The target is a helix-turn-helix protein from Betaproteobacteria.

Target sequence: MTPLRIARKQKNLTQKALAQVVGVSQAHISMVESGSERASAQLAEKLVEVIGRKLITEEQVLYPERYQND

Starting nanobody, numbered sequentially along the chain: QVQLVESGGGLAQAGGSLRLSCAASGRISSSYFVAWFRQPPGKEREFVAAGSLSGGSTYYADSVKGRFTISRDNAKNTVYLQMNSLKPEDTAVYYCAAWDVDTTRPEPSLTYWGQGTQVTVSS

In silico complex, binder last:
């Protein structure tokens, strides 16, 4: 799992709820979580603020391959 | 579990104002993030506004930017949505959600939406 997916699940946020709050599609959140797309720096900042720095950093959102088997 | 209750809806004239409240049954602190959503008649639920109570950041949908403001009253454990310059297209049921960003614990409240508060804006 990517760090973003782990952190979102720890917060008990659905992909849909997270997407609505940060203003992107649920599909975009899914693709960022899977590593199919890279988040923009602006989206990463929003995701960290919404989820919380105890669970996720901007580097973990932007570069998930550095924090799991890649 | 923190329970959230929306209130303050009602009937307004176009150009008027309303203030919605999101009252918590448990404590919400500066470490909380708050979001407001609305569901207009016959449409999907849409984002309205969100704010970090610990970071000072606020987010607004383009359709409400400059007209709506999130605020809080720490003494009353309540978050507000001040809605100014109301338009008929602001007619919707409004919902709030809040969660703590300074913990690793799950927040089950984010999977359930309450009854909301109805806002109706007539021309």
């Amino acid at each position: 799992m990517t760090p973003l997916r782990i952190a979102r699940k720890q917060k008990n946020l659905t992909q849909k709820a997270l997407a609505q709050v940060v203003g992107v599609s649920q599909a975009h959140i899914s693709m960022v979580e899977s590593g199919s797309e890279r988040a923009s720096a602006q989206l990463a900042e929003k995701l960290v603020e919404v989820i919380g720095r105890k669970l996720i950093t901007e580097e973990q959102v932007l570069y998930p391959e550095r924090y799991q088997n890649d | 579990q923190v329970q959230l209750v929306e209130s303050g809806g009602g009937l307004a004239q176009a150009g008027g104002s309303l203030r919605l409240s999101c009252a918590a049954s448990g404590r919400i602190s500066s470490s909380y993030f708050v979001a407001w959503f609305r569901q207009p008649p016959g449409k999907e639920r849409e984002f309205v506004a969100a704010g970090s109570l610990s970071g000072g950041s606020t987010y607004y949908a383009d359709s409400v930017k400059g007209r709506f403001t999130i605020s809080r009253d720490n003494a009353k454990n309540t978050v507000y949505l001040q809605m100014n310059s109301l338009k008929p297209e602001d007619t919707a049921v409004y919902y709030c959600a809040a969660w703590d960003v300074d913990t690793t614990r799950p927040e089950p409240s984010l999977t359930y939406w309450g009854q909301g508060t109805q806002v109706t804006v007539s021309s």

All structures and binding outcomes here come from computation, and none has been measured.

What does A50I+T103W do to the starting binder?

Prediction: It ranks far worse. The binder's A50, in CDR2, originally grazes target V21, while T103, in CDR3, hydrogen-bonds through its backbone to target K11. The variant has no reliable pose. Added bulk may be the trouble, but either substitution could be responsible.

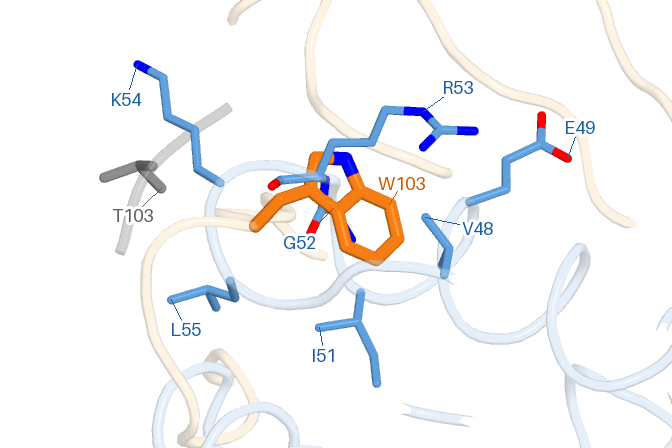
T103W is overlaid on the earlier pose near target I51, K54 and L55, with the old side chain gray, the new one orange and target residues blue. These views use one predicted model apiece and draw its polar contacts as dashes; the discussion ignores those that don't recur across predictions.

How does Y59N+L110K compare with the start?

Prediction: Binding is expected to weaken. The binder's Y59 packs against target K46 and hydrogen-bonds to E49, while L110 only brushes target K11 and N12. The new placement is uncertain. Asparagine lacks tyrosine's ring and reach, and a lysine near K11 could be repelled.

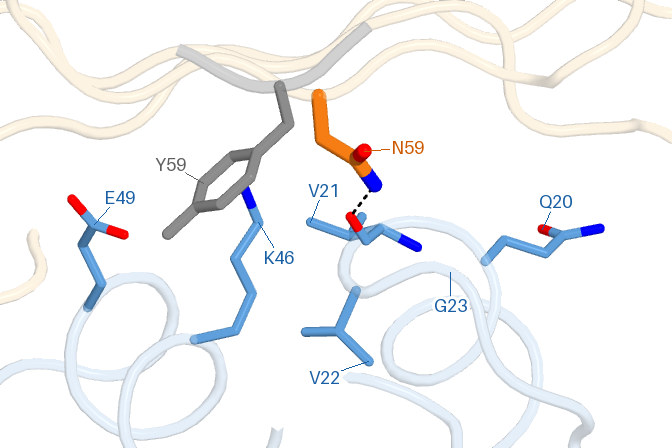
Y59N is shown near target V21, K46 and E49.

What happens with S52E+L110F?

Prediction: This pair ranks worse. Both original residues are at the fringe, S52 by target E49 and L110 by target K11 and N12. A glutamate beside E49 might bring like charges together, though without a trustworthy pose the cause stays open.

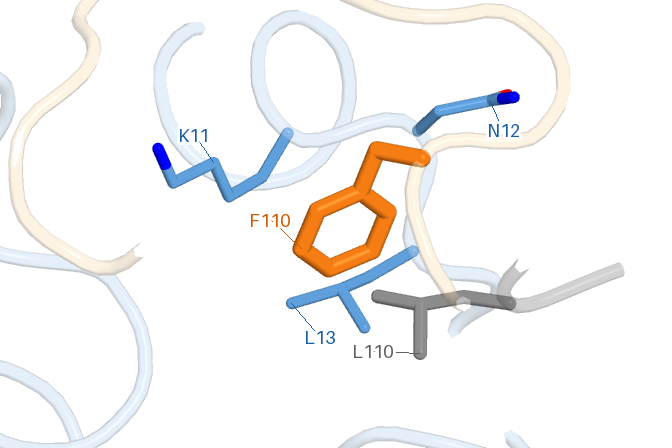
L110F is overlaid on the earlier pose beside target K11, N12 and L13.

Does S109N change anything?

Prediction: It is expected to be harmless, leaving the ranking about the same. Neither serine nor asparagine makes lasting contact with the target from this CDR3 position, so the start remains the running best.

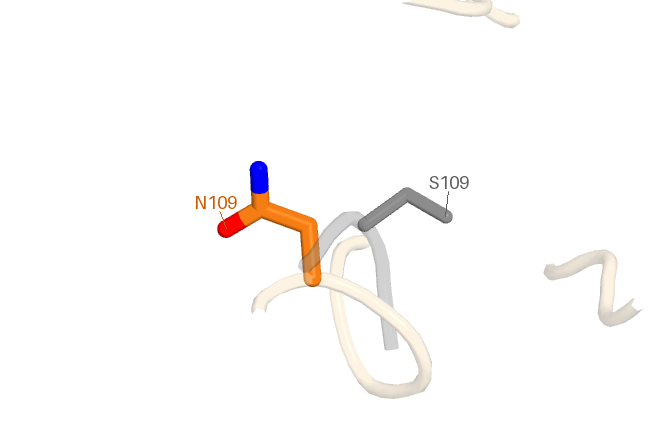
S109N is shown with the old binder overlaid on the new pose and no target residue close enough to draw.

What about E107M?

Prediction: The ranking hardly moves. Binder residue 107 hydrogen-bonds to target N12 through its backbone, which methionine does as well as glutamate. The charge appears dispensable, but the substitution is not kept.

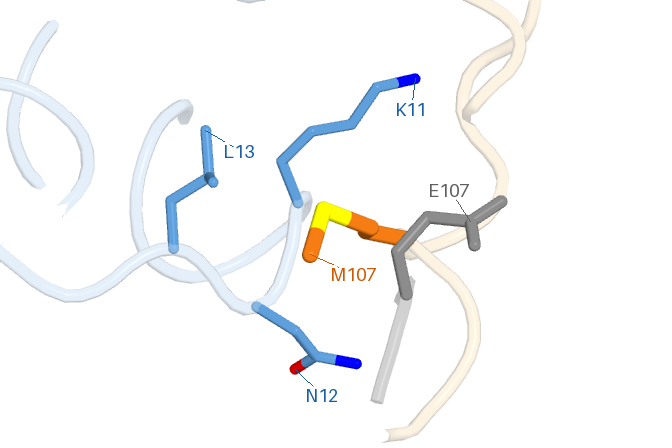
E107M is shown beside target K11, N12 and L13.

How does S52K+P106L fare?

Prediction: Binding is expected to stay much the same. The binder's S52 and P106 lightly touch target E49 and Q10, respectively, and neither replacement holds a contact. Even with an acid nearby, the lysine forms no salt bridge. The start still stands.

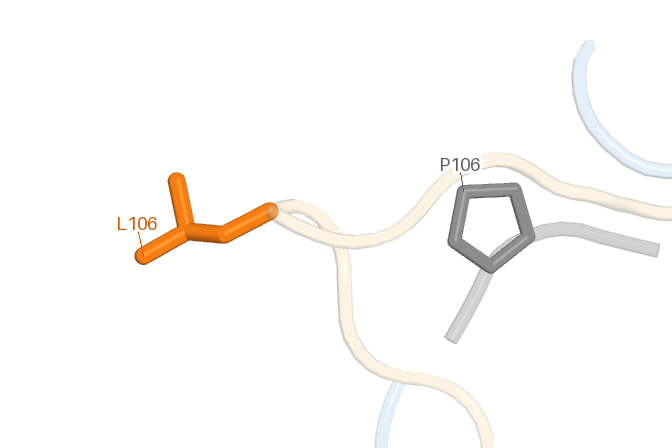
P106L is shown with the old binder overlaid on the new pose and no target residue within drawing range.

What comes of V101T+T103D in CDR3?

Prediction: The pair is predicted to boost binding and becomes the running best. T101 keeps valine's packing on target I51 and adds G52. D103 retains the backbone hydrogen bond to target K11, and its negative charge may suit this lysine-rich area. Farther along the loop, the backbones of R105 and S109 gain hydrogen bonds to target Q10. CDR3 seems better seated, though neither substitution can take sole credit.

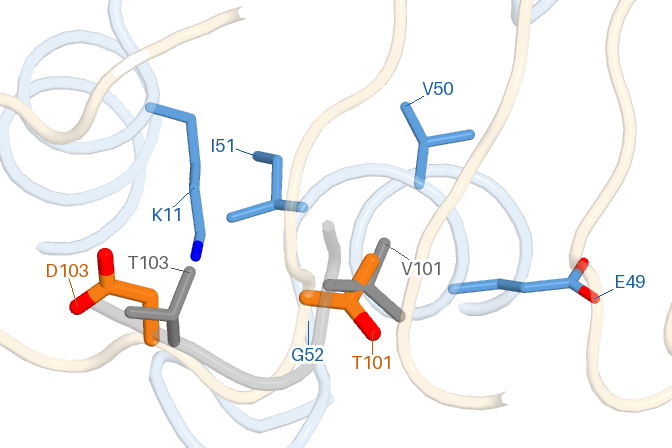
V101T+T103D is shown with target K11, I51 and G52.

What does S109N do in this background?

Prediction: Now it ranks worse. The binder's S109 has a backbone-to-backbone hydrogen bond with target Q10, whereas N109 merely skims N12. R105 also loses its bond to Q10, and Y59 its packing on target E49. A previously harmless substitution seems to matter once this part of the loop is engaged.

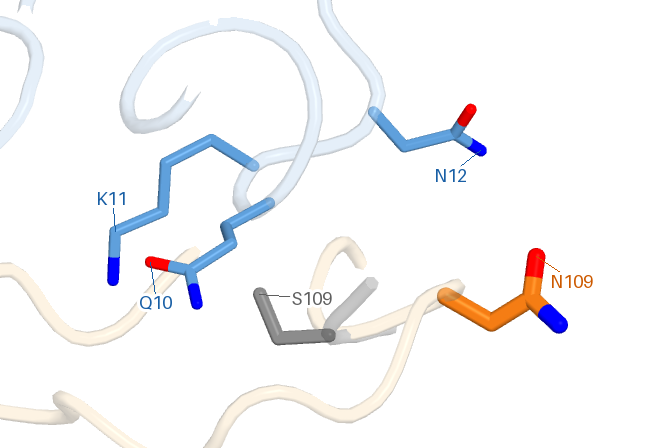
S109N is shown near target Q10, K11 and N12.

How does the running best respond to D103P+P106K?

Prediction: It is expected to be a much weaker binder. Proline has no backbone NH to donate, and P103 trades the hydrogen bond to target K11 for packing on L55. K106 gives up proline's faint touch on target Q10. The pose shifts, T104 leaves target K54 and L55, and R105 loses Q10. Moving a proline within the loop plausibly reshapes it.

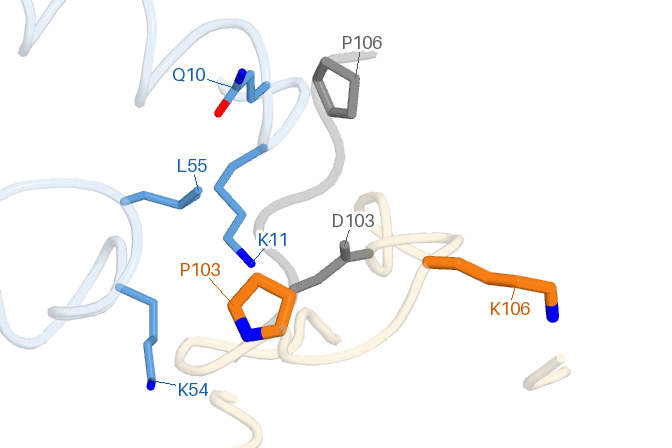
D103P+P106K is shown with target Q10, K11, K54 and L55.

What is the effect of D103Y+S109G?

Prediction: It is predicted to impair binding. Y103 preserves the backbone bond to target K11, but G109 loses the one to Q10, and binder Y59 stops packing on target E49. Glycine's flexibility could loosen the loop, and removing aspartate's charge may also cost something.

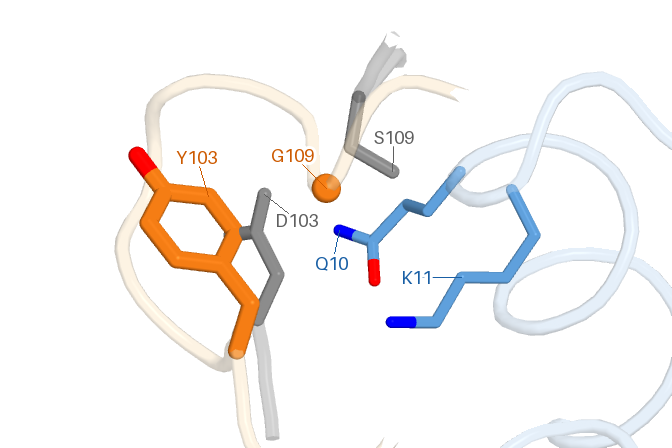
D103Y+S109G is shown beside target Q10 and K11.

What does one added hydroxyl do in F33Y?

Prediction: The design ranks far worse. In CDR1, F33 packs on target E49 and V50. Tyrosine keeps both contacts and adds a hydrogen bond to E49, while binder Y59 loses its packing on that glutamate. The hydroxyl may crowd a residue already served by other partners, but the contacts don't fully explain so large a drop.

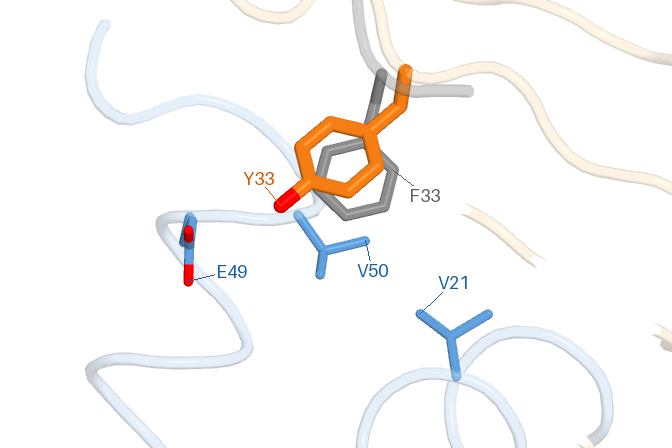
F33Y is shown with target V21, E49 and V50.

Where does D103Y+T104R land?

Prediction: Binding is predicted to diminish sharply. Y103 again holds the backbone bond to target K11. T104 packs on target K54 and L55, but R104 scarcely reaches them, and binder R105 loses its bond to Q10. A long, positive side chain is probably a poor neighbour for K54, although T104R is not tested alone.

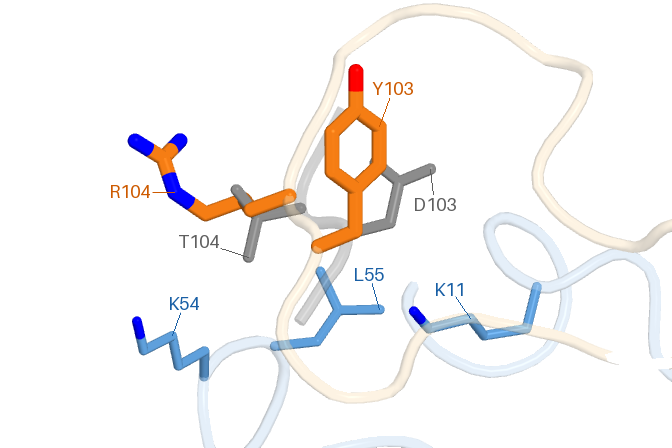
D103Y+T104R is shown near target K11, K54 and L55.

How does Y59F+R105L turn out?

Prediction: It ranks worse. In the running best, Y59 packs on target V21, K46, E49 and V50 and hydrogen-bonds to E49. Phenylalanine keeps the other contacts but loses E49. L105 drops the backbone bond to target Q10, as does S109. New packing between binder W99 and target K11 apparently cannot offset these losses.

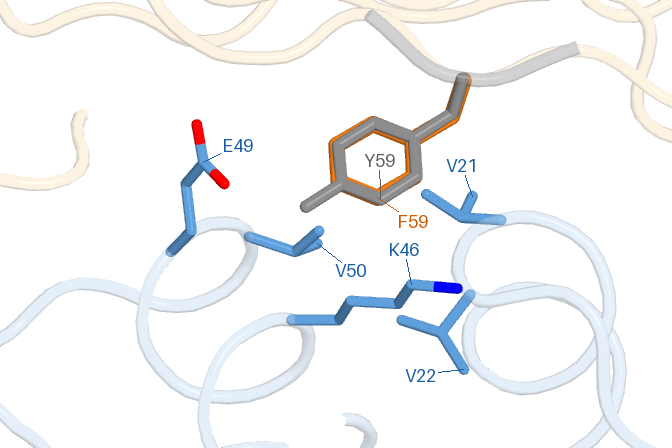
Y59F is shown with target V21, K46, E49 and V50.

What follows from G56E+Y59W?

Prediction: The pair is expected to be very harmful. Binder G56 lies just beside target E49, so a glutamate there risks repulsion, while tryptophan replaces Y59's hydroxyl-bearing ring with a larger one. No dependable pose emerges to distinguish these explanations.

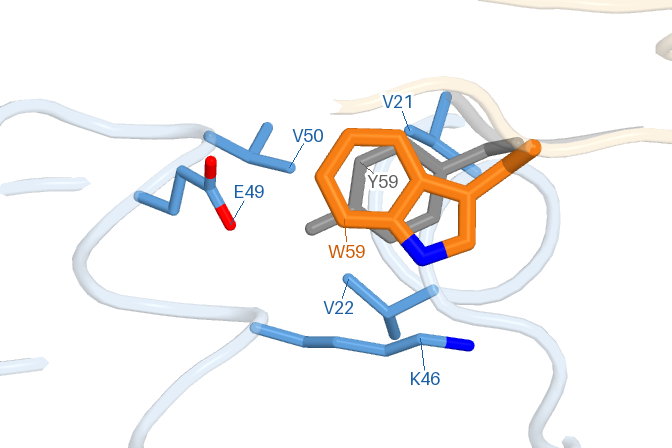
Y59W is shown near target V21, K46, E49 and V50.

What does S109N+L110P give?

Prediction: It is predicted to improve binding and becomes the running best. N109 keeps serine's backbone bond with target Q10, packs on Q10 and K11, and hydrogen-bonds to K11, although binder T111 loses its bond to K11's backbone. Neither L110 nor P110 has a stable target contact. Since S109N alone ranks worse in the same background, proline seems to help indirectly, perhaps by holding the loop where asparagine can engage.

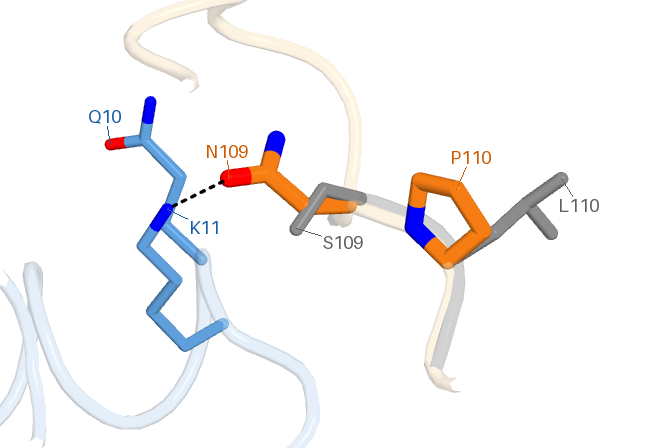
S109N+L110P is shown beside target Q10 and K11.

What does T111V do?

Prediction: It ranks better and is carried forward. T111 now only grazes target K11 and N12, whereas valine packs on N12. The binder's framework residue F37 also gains packing on target A17. With threonine's hydrogen bond already gone, replacing its hydroxyl with a methyl plausibly costs little and improves the fit.

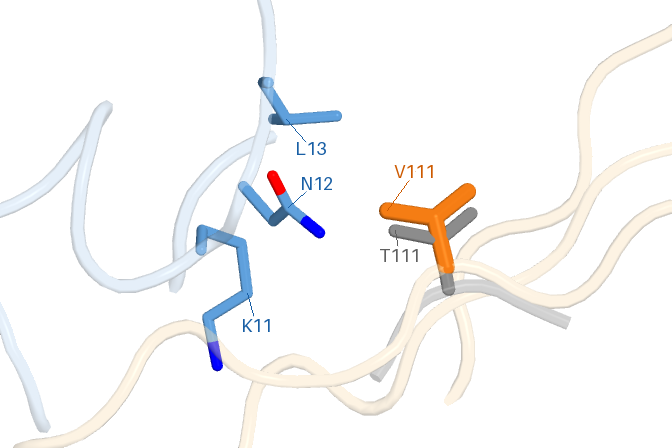
T111V is shown with target K11, N12 and L13.

The overall best design carries V101T+T103D+S109N+L110P+T111V, all in CDR3. It ranks far better than the start, and its predicted interface is confident.

Final sequence: QVQLVESGGGLAQAGGSLRLSCAASGRISSSYFVAWFRQPPGKEREFVAAGSLSGGSTYYADSVKGRFTISRDNAKNTVYLQMNSLKPEDTAVYYCAAWDTDDTRPEPNPVYWGQGTQVTVSS

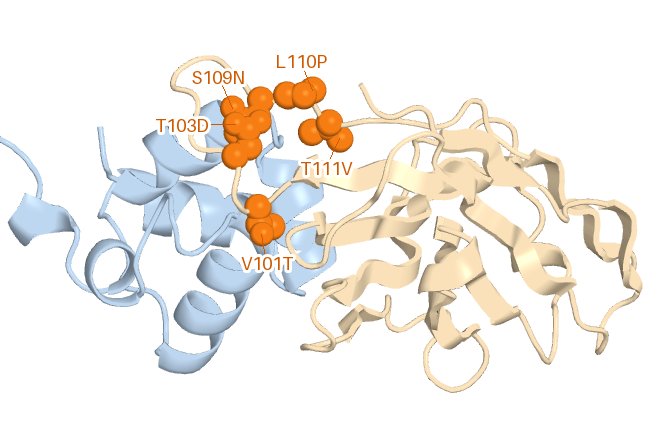
The whole final complex is shown with the target pale blue, the binder pale orange and the side chains that differ from the start as orange spheres.

The predictions favor aromatic binder residues against the target's helical surface: F33 on V21 and V50, F47 on Q20 and V21, and W99 on L13 and V50. Y59 supplies both a packing ring and a hydroxyl for target E49, which binder S57 also bonds to. From the framework, F37 rests on target A17 and E44 pairs with K16.

Along target Q10, K11 and N12, they favor a CDR3 shaped for backbone hydrogen bonds, made by D100, D103, T104, R105 and N109, with P110 supporting the asparagine and a small hydrophobic V111 against N12. Compact threonines at 101 and 104 cover target I51, G52, K54 and L55, and the acidic D102 forms a salt bridge with K54.

The clearest things to avoid are a hydroxyl on binder F33 and, once the loop engages the target, N109 without its neighbouring proline. Paired substitutions also argue, less directly, against replacing Y59, adding acids near target E49, putting proline or tryptophan at binder position 103, or placing arginine at 104.